Student: An arginine juts from a helix of our target, a TIGR03083 family protein from Microbacterium, putting a positive charge beside a hydrophobic patch.

The target sequence is: MTSDDTGERVGDALVRVRDGLATLGDAQWDAPSLCAGWSVKDALAHLVWRIGTPARPMLEDLVSASISGRHVNPMRSMADIARSISDSRSSGELLDDLTLLSRRFSTGDQRASSAALLETVVHGFDAAHPVGVRLEFDSESSFAVARLATRTASRQVRTVLRHRLLTAKDAGWAIGSGDNEIVGTAESVILYVTGRRSIDPGTARSRVLAPLPPGAPAPGLA

The starting minibinder, 64 residues long, is: DPKKQKEIANFFVANGFEDEFFEEMEEAIEKMDGKDREKYRKILNVLKKEFERIKKQYDEWAKE

This is the structural model for those sequences.
């Protein structure tokens, strides 16, 4: 995938996130996202910051958050930054930011990375899934995200992928290997691989496959 | 301590995205002028060491 193709895919994904979230009411914006401890609005605030902030200001934000919070945990710094943006900006302003960022990536005014596509799709689901909004991304984009996510998947997920084929029937792709197929959607496969949700193996005798070790809390921030 | 357990478990999301974050930041830093490049290399190295420390703790917990 070339950088020109990636920018167009990020831009397309951002518009789909924007359009899906454009209809939410106040209660839905305040609802928990799939990121533990974040509201739907917090997840969107993080996405806008993460893909729209150049490296120097981003590092300065992380340093500033570490000083204010009296810690060096970059995950907590990202959460503090997301909360601060969420508290100071409206949902409408954040949706307008998605539109602006989509233009920048699509035209090449801002260079996209595969990380930007990953952040857009996964945090799009983090916001939309809990409030019943179905996001559909271009099938090549969701496949690229799924493949990238397997690189850092948990030990439990990696074990499943060695023995099971996880098929996104709606998008027409699969990841993993072996003869035992799990048929799902692009959303269900990506949320499983990234540790957000269990996946149903589709047999009456099989337990639902969890992406985390027993007793682990839900996954948090990126 | 439940707060420490939550911090460690929240690190799981970082396993999904932090490699791409650090690669992106390293690439951007190498394009800065020498004074800024050295400053931000030090900052990123501190963040990277903290991520690796948390990741190691999470990996040890996951073995049990």
């Amino acid at each position: 995938m070339t950088s020109d193709d990636t920018g167009e895919r990020v831009g397309d994904a951002l518009v789909r996130v924007r359009d899906g979230l454009a209809t939410l009411g106040d209660a839905q914006w305040d609802a928990p996202s799939l990121c533990a401890g974040w509201s739907v609005k917090d997840a969107l605030a993080h996405l806008v910051w993460r893909i729209g902030t150049p490296a120097r200001p981003m590092l300065e934000d992380l340093v500033s958050a570490s000083i204010s919070g009296r810690h060096v945990n970059p995950m907590r710094s990202m959460a503090d930054i997301a909360r601060s943006i969420s508290d100071s900006r409206s949902s409408g302003e954040l949706l307008d930011d998605l539109t602006l960022l989509s233009r920048r990536f699509s035209t090449g005014d801002q260079r996209a990375s595969s990380a930007a596509l990953l952040e857009t799709v996964v945090h799009g689901f983090d916001a939309a899934h809990p409030v019943g909004v179905r996001l559909e991304f271009d099938s090549e984009s969701s496949f690229a995200v799924a493949r990238l996510a397997t690189r850092t998947a948990s030990r439990q997920v990696r074990t499943v992928l060695r023995h099971r084929l996880l098929t996104a029937k709606d998008a027409g792709w699969a990841i993993g290997s072996g003869d035992n197929e799990i048929v799902g959607t692009a959303e269900s496969v990506i949320l499983y691989v990234t540790g957000r949700r269990s996946i149903d193996p589709g047999t009456a005798r099989s337990r639902v496959l969890a992406p985390l070790p027993p007793g682990a809390p839900a996954p948090g921030l990126a | 301590d439940p707060k420490k357990q939550k911090e460690i478990a929240n690190f799981f999301v970082a396993n999904g995205f932090e490699d791409e974050f650090f690669e992106e930041m390293e690439e951007a830093i190498e394009k800065m002028d020498g004074k800024d490049r050295e400053k931000y290399r030090k900052i990123l190295n501190v963040l990277k060491k903290e991520f690796e420390r948390i990741k190691k703790q999470y990996d040890e917990w996951a073995k049990e």

Tutor: Every structure and binding effect we discuss is computed rather than measured. That arginine is Arg56, and the binder lays two helices across the surface next to it.

Student: With arginine in place of Asp36 and alanine in place of Lys63, does the binder hold on more tightly?

Tutor: Seemingly not; its predicted grip loosens. Asp36, in the second helix, forms a salt bridge with target Arg56. Arg36 pairs with target Glu60 but brings a like charge near Arg56, while Ala63 gains a backbone hydrogen bond to target Arg155. The binder shifts, and its Glu24 loses a bridge to target Arg50. Repulsion may contribute, but neither mutation is tested alone.

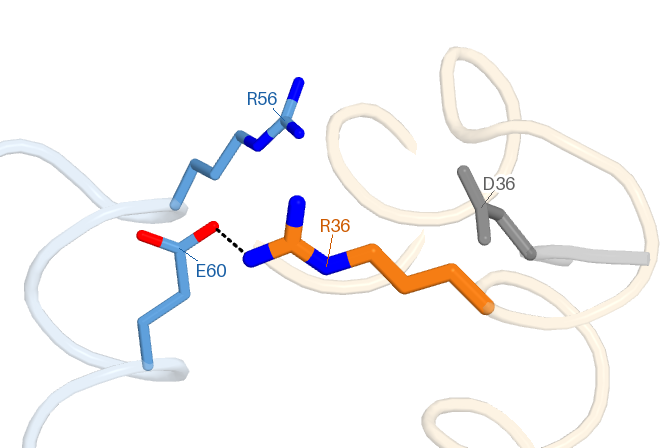
Arginine (orange) in place of Asp36 (gray) near target Arg56 and Glu60 (blue), with the old binder laid onto the new pose. Each close-up shows one of several predicted models, with close polar atoms joined by dashes; a bond that most other predictions lack is treated as absent in the text.

Student: How does asparagine in place of Lys63 compare with the current lead?

Tutor: It probably matches it. Neither residue keeps steady contact with the target, although the pose shifts and binder Phe51 leaves target Pro74 and Met75.

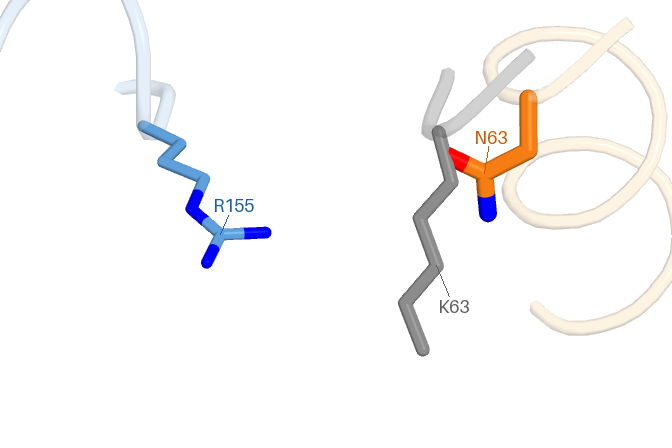
Asparagine in place of Lys63, with target Arg155.

Student: Is leucine in place of Glu24, with threonine in place of Asp36, expected to enhance or reduce affinity?

Tutor: It is expected to reduce it. The binder sits differently, with Leu24 against target Arg56, Leu59, Glu60 and Val63, and Thr36 grazing target Arg70. Losing the salt bridges to target Arg50 and Arg56 is a plausible cause, though the two effects cannot be separated.

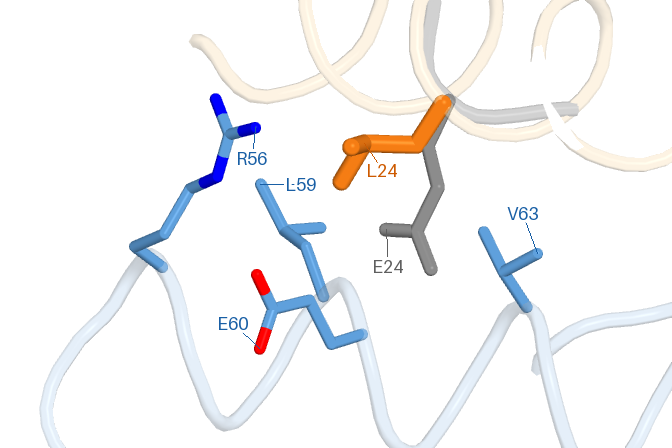
Leucine in place of Glu24 near target Arg56, Leu59, Glu60 and Val63, with the old binder laid onto the new pose.

Student: Hypothetically, would tyrosine in place of Met32 make binding worse or better?

Tutor: Worse, by prediction. Met32, in the loop between the binder's helices, rests against target Arg56. Tyrosine does too, adding a hydrogen bond to its backbone, but the pose shifts and binder Ile54 leaves target Asn73. Perhaps the rigid ring is harder to accommodate.

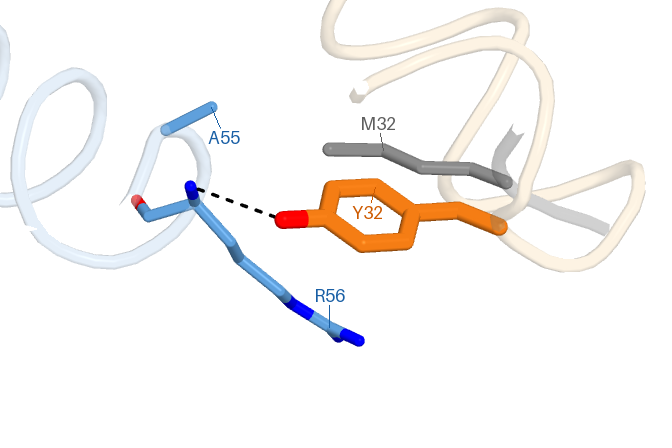
Tyrosine in place of Met32, with target Ala55 and Arg56.

Student: Does the variant with glutamate in place of Met32 retain less affinity than the current lead?

Tutor: Yes, it is predicted to retain far less. An acid near target Arg56 looks attractive, but this variant cannot be placed reliably, so no contacts explain the result.

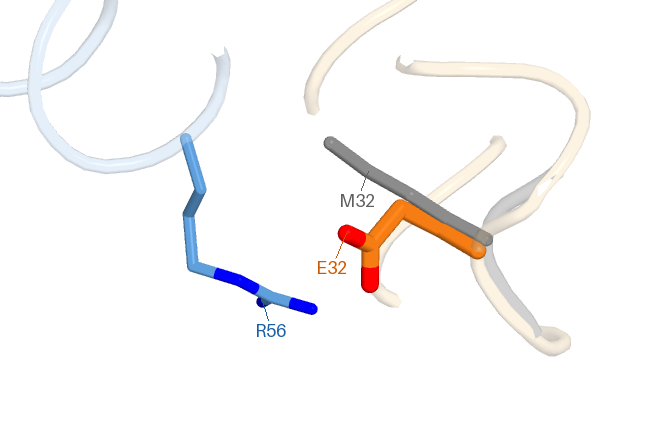
Glutamate in place of Met32 near target Arg56, with the variant laid onto the earlier pose.

Student: Is isoleucine in place of Val13 a gain, a loss or neutral for binding?

Tutor: Neutral, as modelled. Val13, in the first helix, lies against target Gly220, whereas isoleucine only brushes target Arg196.

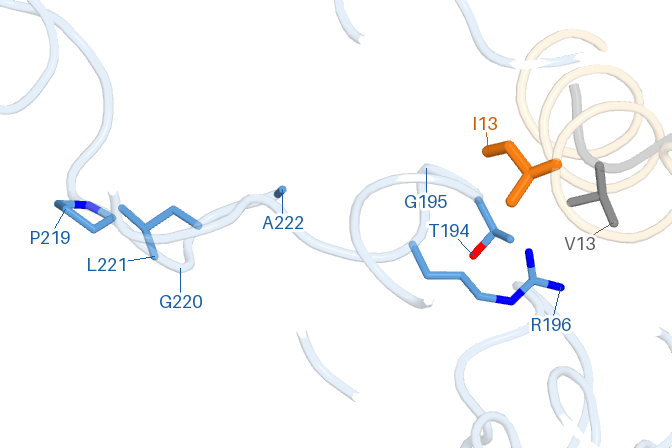
Isoleucine in place of Val13, with target residues including Arg196 and Gly220.

Student: Does isoleucine in place of Met32 give a tighter hold?

Tutor: Seemingly not; the computed hold loosens. Isoleucine still touches target Arg56, but the binder shifts, its Phe17 reaching target Ala115 and its Ile54 leaving target Asn73. Since aromatic, acidic and branched replacements all fall short, this spot may prefer a flexible, nonpolar chain.

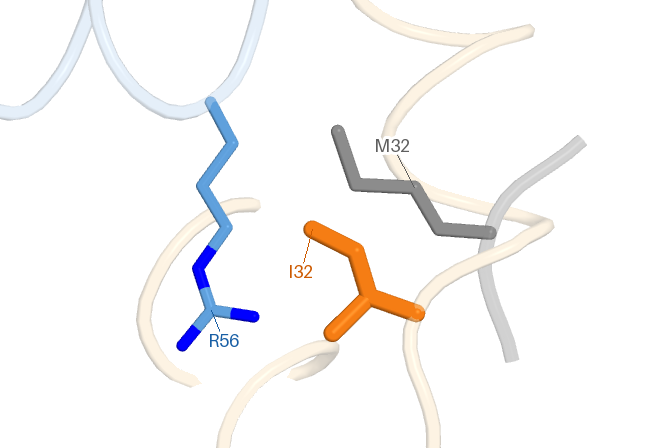
Isoleucine in place of Met32, with target Arg56.

Student: How does methionine in place of Glu18 compare with the current lead?

Tutor: It probably outperforms it by a wide margin, and replaces the starting design as the current lead. Glu18, in the first helix, has no steady partner, while methionine nestles against target Pro74, Met75 and Met78. Covering that greasy patch likely explains the gain. As the pose adjusts, binder Lys39 also forms a salt bridge with target Glu60.

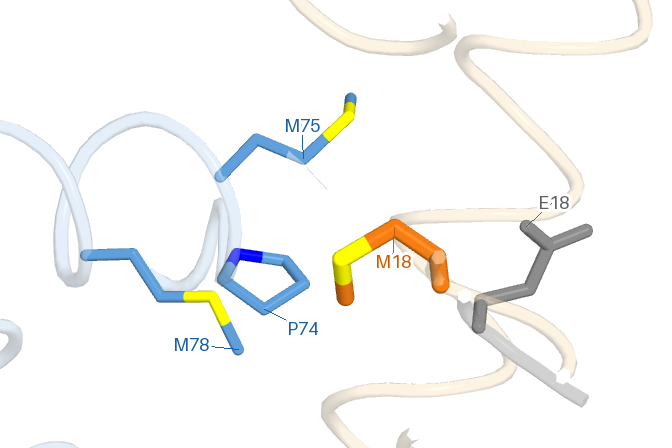
Methionine in place of Glu18, with target Pro74, Met75 and Met78.

Student: Should leucine in place of Phe17, with alanine in place of Lys55, enhance or reduce affinity?

Tutor: The expectation is neither. Phe17 touches target Leu118, Glu119, Val122 and His123; leucine keeps Leu118 and His123. Alanine gives up the lysine's contact with target Gly220. The smaller pair seems tolerated, but is not kept.

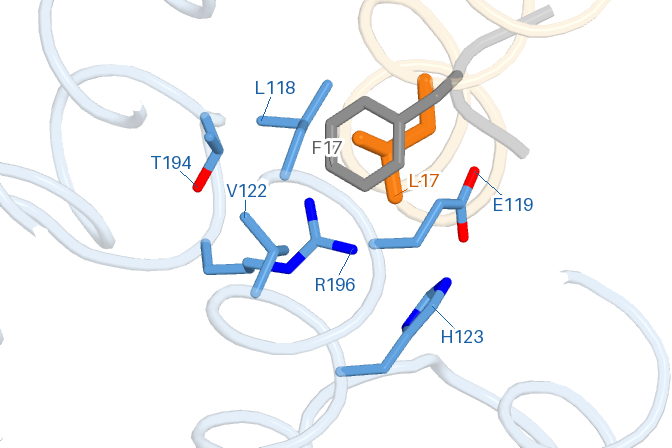
Leucine in place of Phe17, with target residues including Leu118, Glu119, Val122 and His123.

Student: Would methionine in place of Phe51 make binding worse or better?

Tutor: Neither, in the prediction. From the second helix, Phe51 touches target Met75, and methionine reaches target Pro74 too. Either nonpolar side chain seems to serve, so the current lead stays.

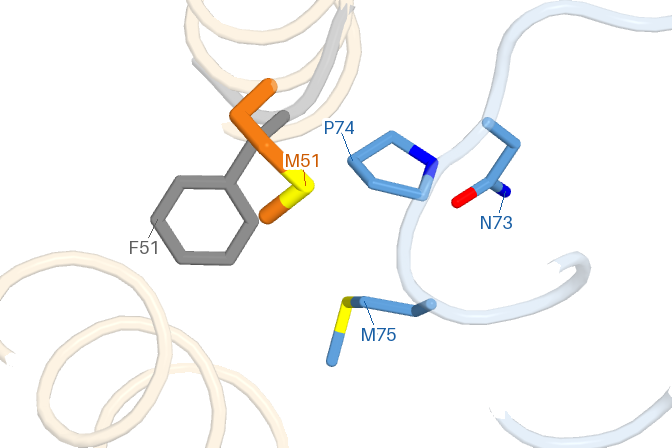
Methionine in place of Phe51, with target Asn73, Pro74 and Met75.

Student: With isoleucine in place of Asn15, does the binder retain less affinity?

Tutor: No, its predicted affinity is about the same. Asn15 only skims target Arg196, and isoleucine finds no lasting partner.

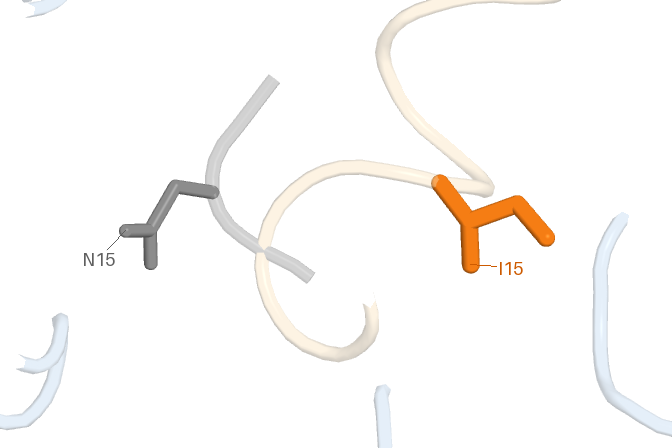
Isoleucine in place of Asn15, with the old binder laid onto the new pose and no target residue close enough to draw.

Student: Gain, loss or neutral: lysine in place of Tyr58, plus proline in place of Asp59?

Tutor: Neutral, as computed. Neither residue at position 58 engages the target steadily. Proline forfeits the aspartate's contact with target Gly220 and its hydrogen bond to the backbone of target Leu221. Proline usually disturbs helices, but may matter less this near the binder's end.

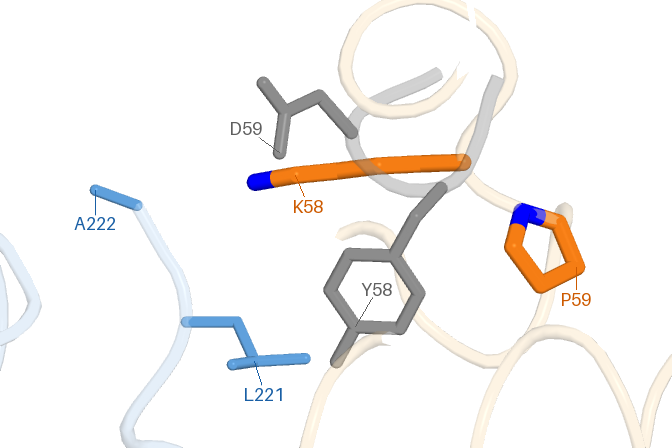
Lysine in place of Tyr58 and proline in place of Asp59 near target Leu221 and Ala222, with the old binder laid onto the new pose.

Student: Does glutamate in place of Phe12, with methionine in place of Phe51, tighten the grip?

Tutor: Seemingly yes; predicted binding improves, and both mutations join the current lead. Phe12 lies against target Met75, whereas in the shifted pose Glu12 meets target Ser154 and Arg155, making a salt bridge with the arginine and a hydrogen bond to its backbone. Met51 covers target Pro74 and Met75, and binder Val13 and Phe17 reach target Thr194. Since Met51 alone is neutral, the glutamate probably drives the gain, though the two may cooperate.

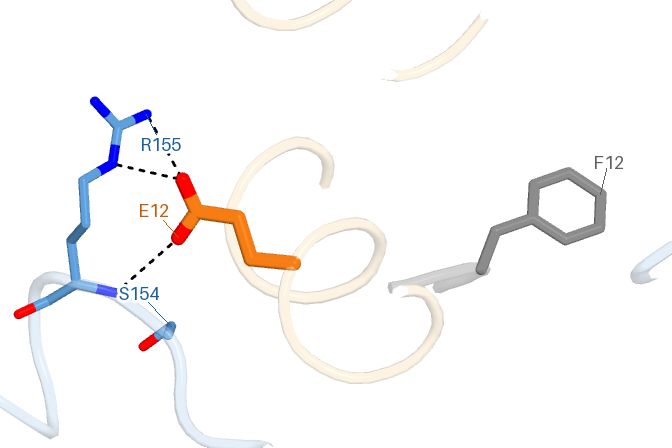
Glutamate in place of Phe12 near target Ser154 and Arg155, with the old binder laid onto the new pose.

Student: How does lysine in place of Glu23, with phenylalanine in place of Leu47, fare against the current lead?

Tutor: It probably matches it. Lysine trades a salt bridge with target Arg151 for a like charge nearby. Phenylalanine keeps the leucine's contacts with target Leu62 and Pro74 and adds Val72. The effects might cancel, or both be small.

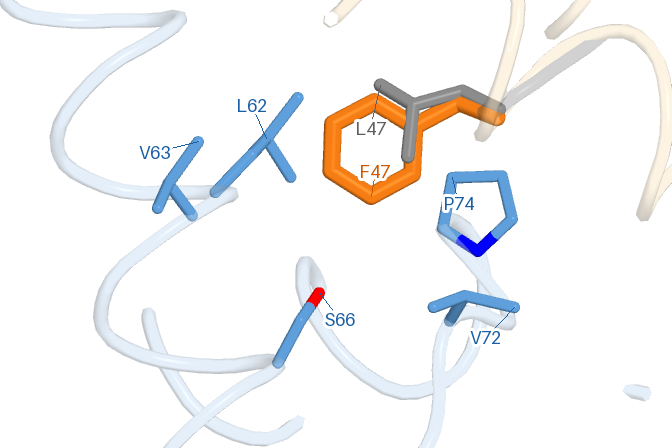
Phenylalanine in place of Leu47, with target residues including Leu62, Val72 and Pro74.

Student: Is glycine in place of Ala9 expected to raise or lower affinity?

Tutor: It is expected to do neither. Both residues make only glancing contact with target Ser154.

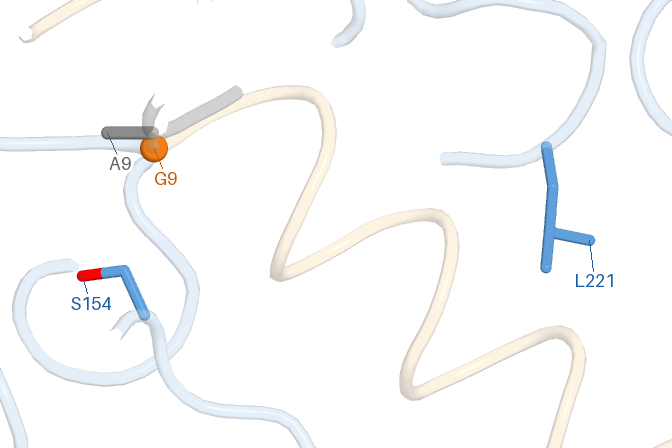
Glycine in place of Ala9, with target Ser154 and Leu221.

Student: Would aspartate in place of Glu12 be worse or better for binding?

Tutor: Neither, as modelled. The shorter acid still touches target Ser154 and keeps both the salt bridge and the backbone hydrogen bond with target Arg155, suggesting that charge matters more than length. Glu12 stays.

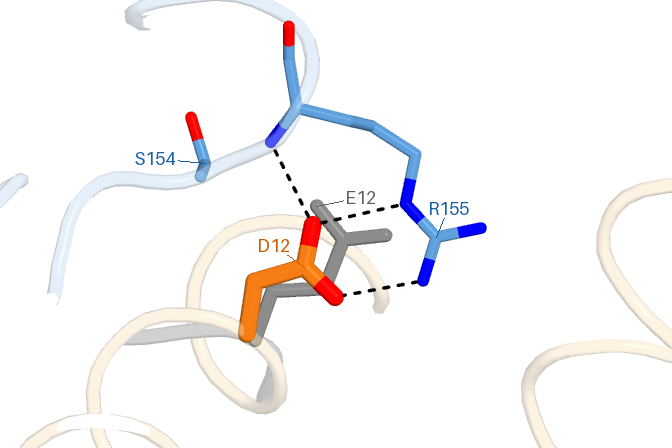
Aspartate in place of Glu12, with target Ser154 and Arg155.

Student: Which variant ranks best overall?

Tutor: The one with glutamate in place of Phe12 and methionine in place of both Glu18 and Phe51, which is predicted to bind far better than the start, in a confidently modelled interface.

Its sequence is: DPKKQKEIANFEVANGFMDEFFEEMEEAIEKMDGKDREKYRKILNVLKKEMERIKKQYDEWAKE

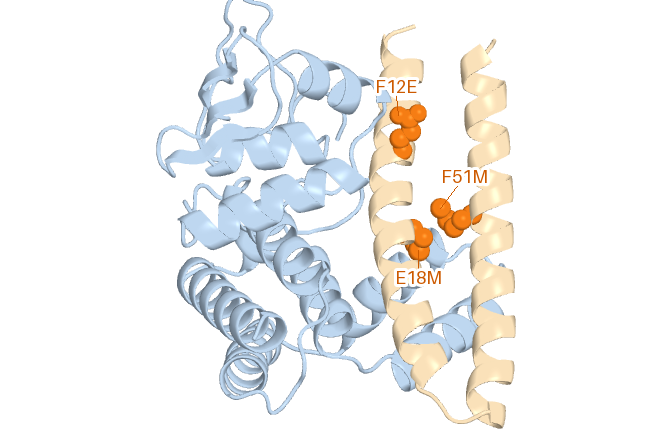
The whole final complex, with the target pale blue, the binder pale orange and the side chains that differ from the start as orange spheres.

Student: So what does this target want from a binder?

Tutor: The predictions favor a nonpolar core, notably binder Met18 on target Pro74, Met75 and Met78, with methionine or phenylalanine at position 51 alongside. Binder Phe21, Met25 and Tyr40 cover the target helix around Met58 and Leu59, and binder Phe17 lies on target Leu118 and Val122.

Around that core, they favor acids facing the target's arginines: glutamate or aspartate at binder position 12 for Arg155, Glu24 for Arg50, and Asp36 for Arg56. They argue against the paired mutations that remove Asp36, and against replacing Met32 with tyrosine, isoleucine or especially glutamate. A nearby arginine does not always call for an acid.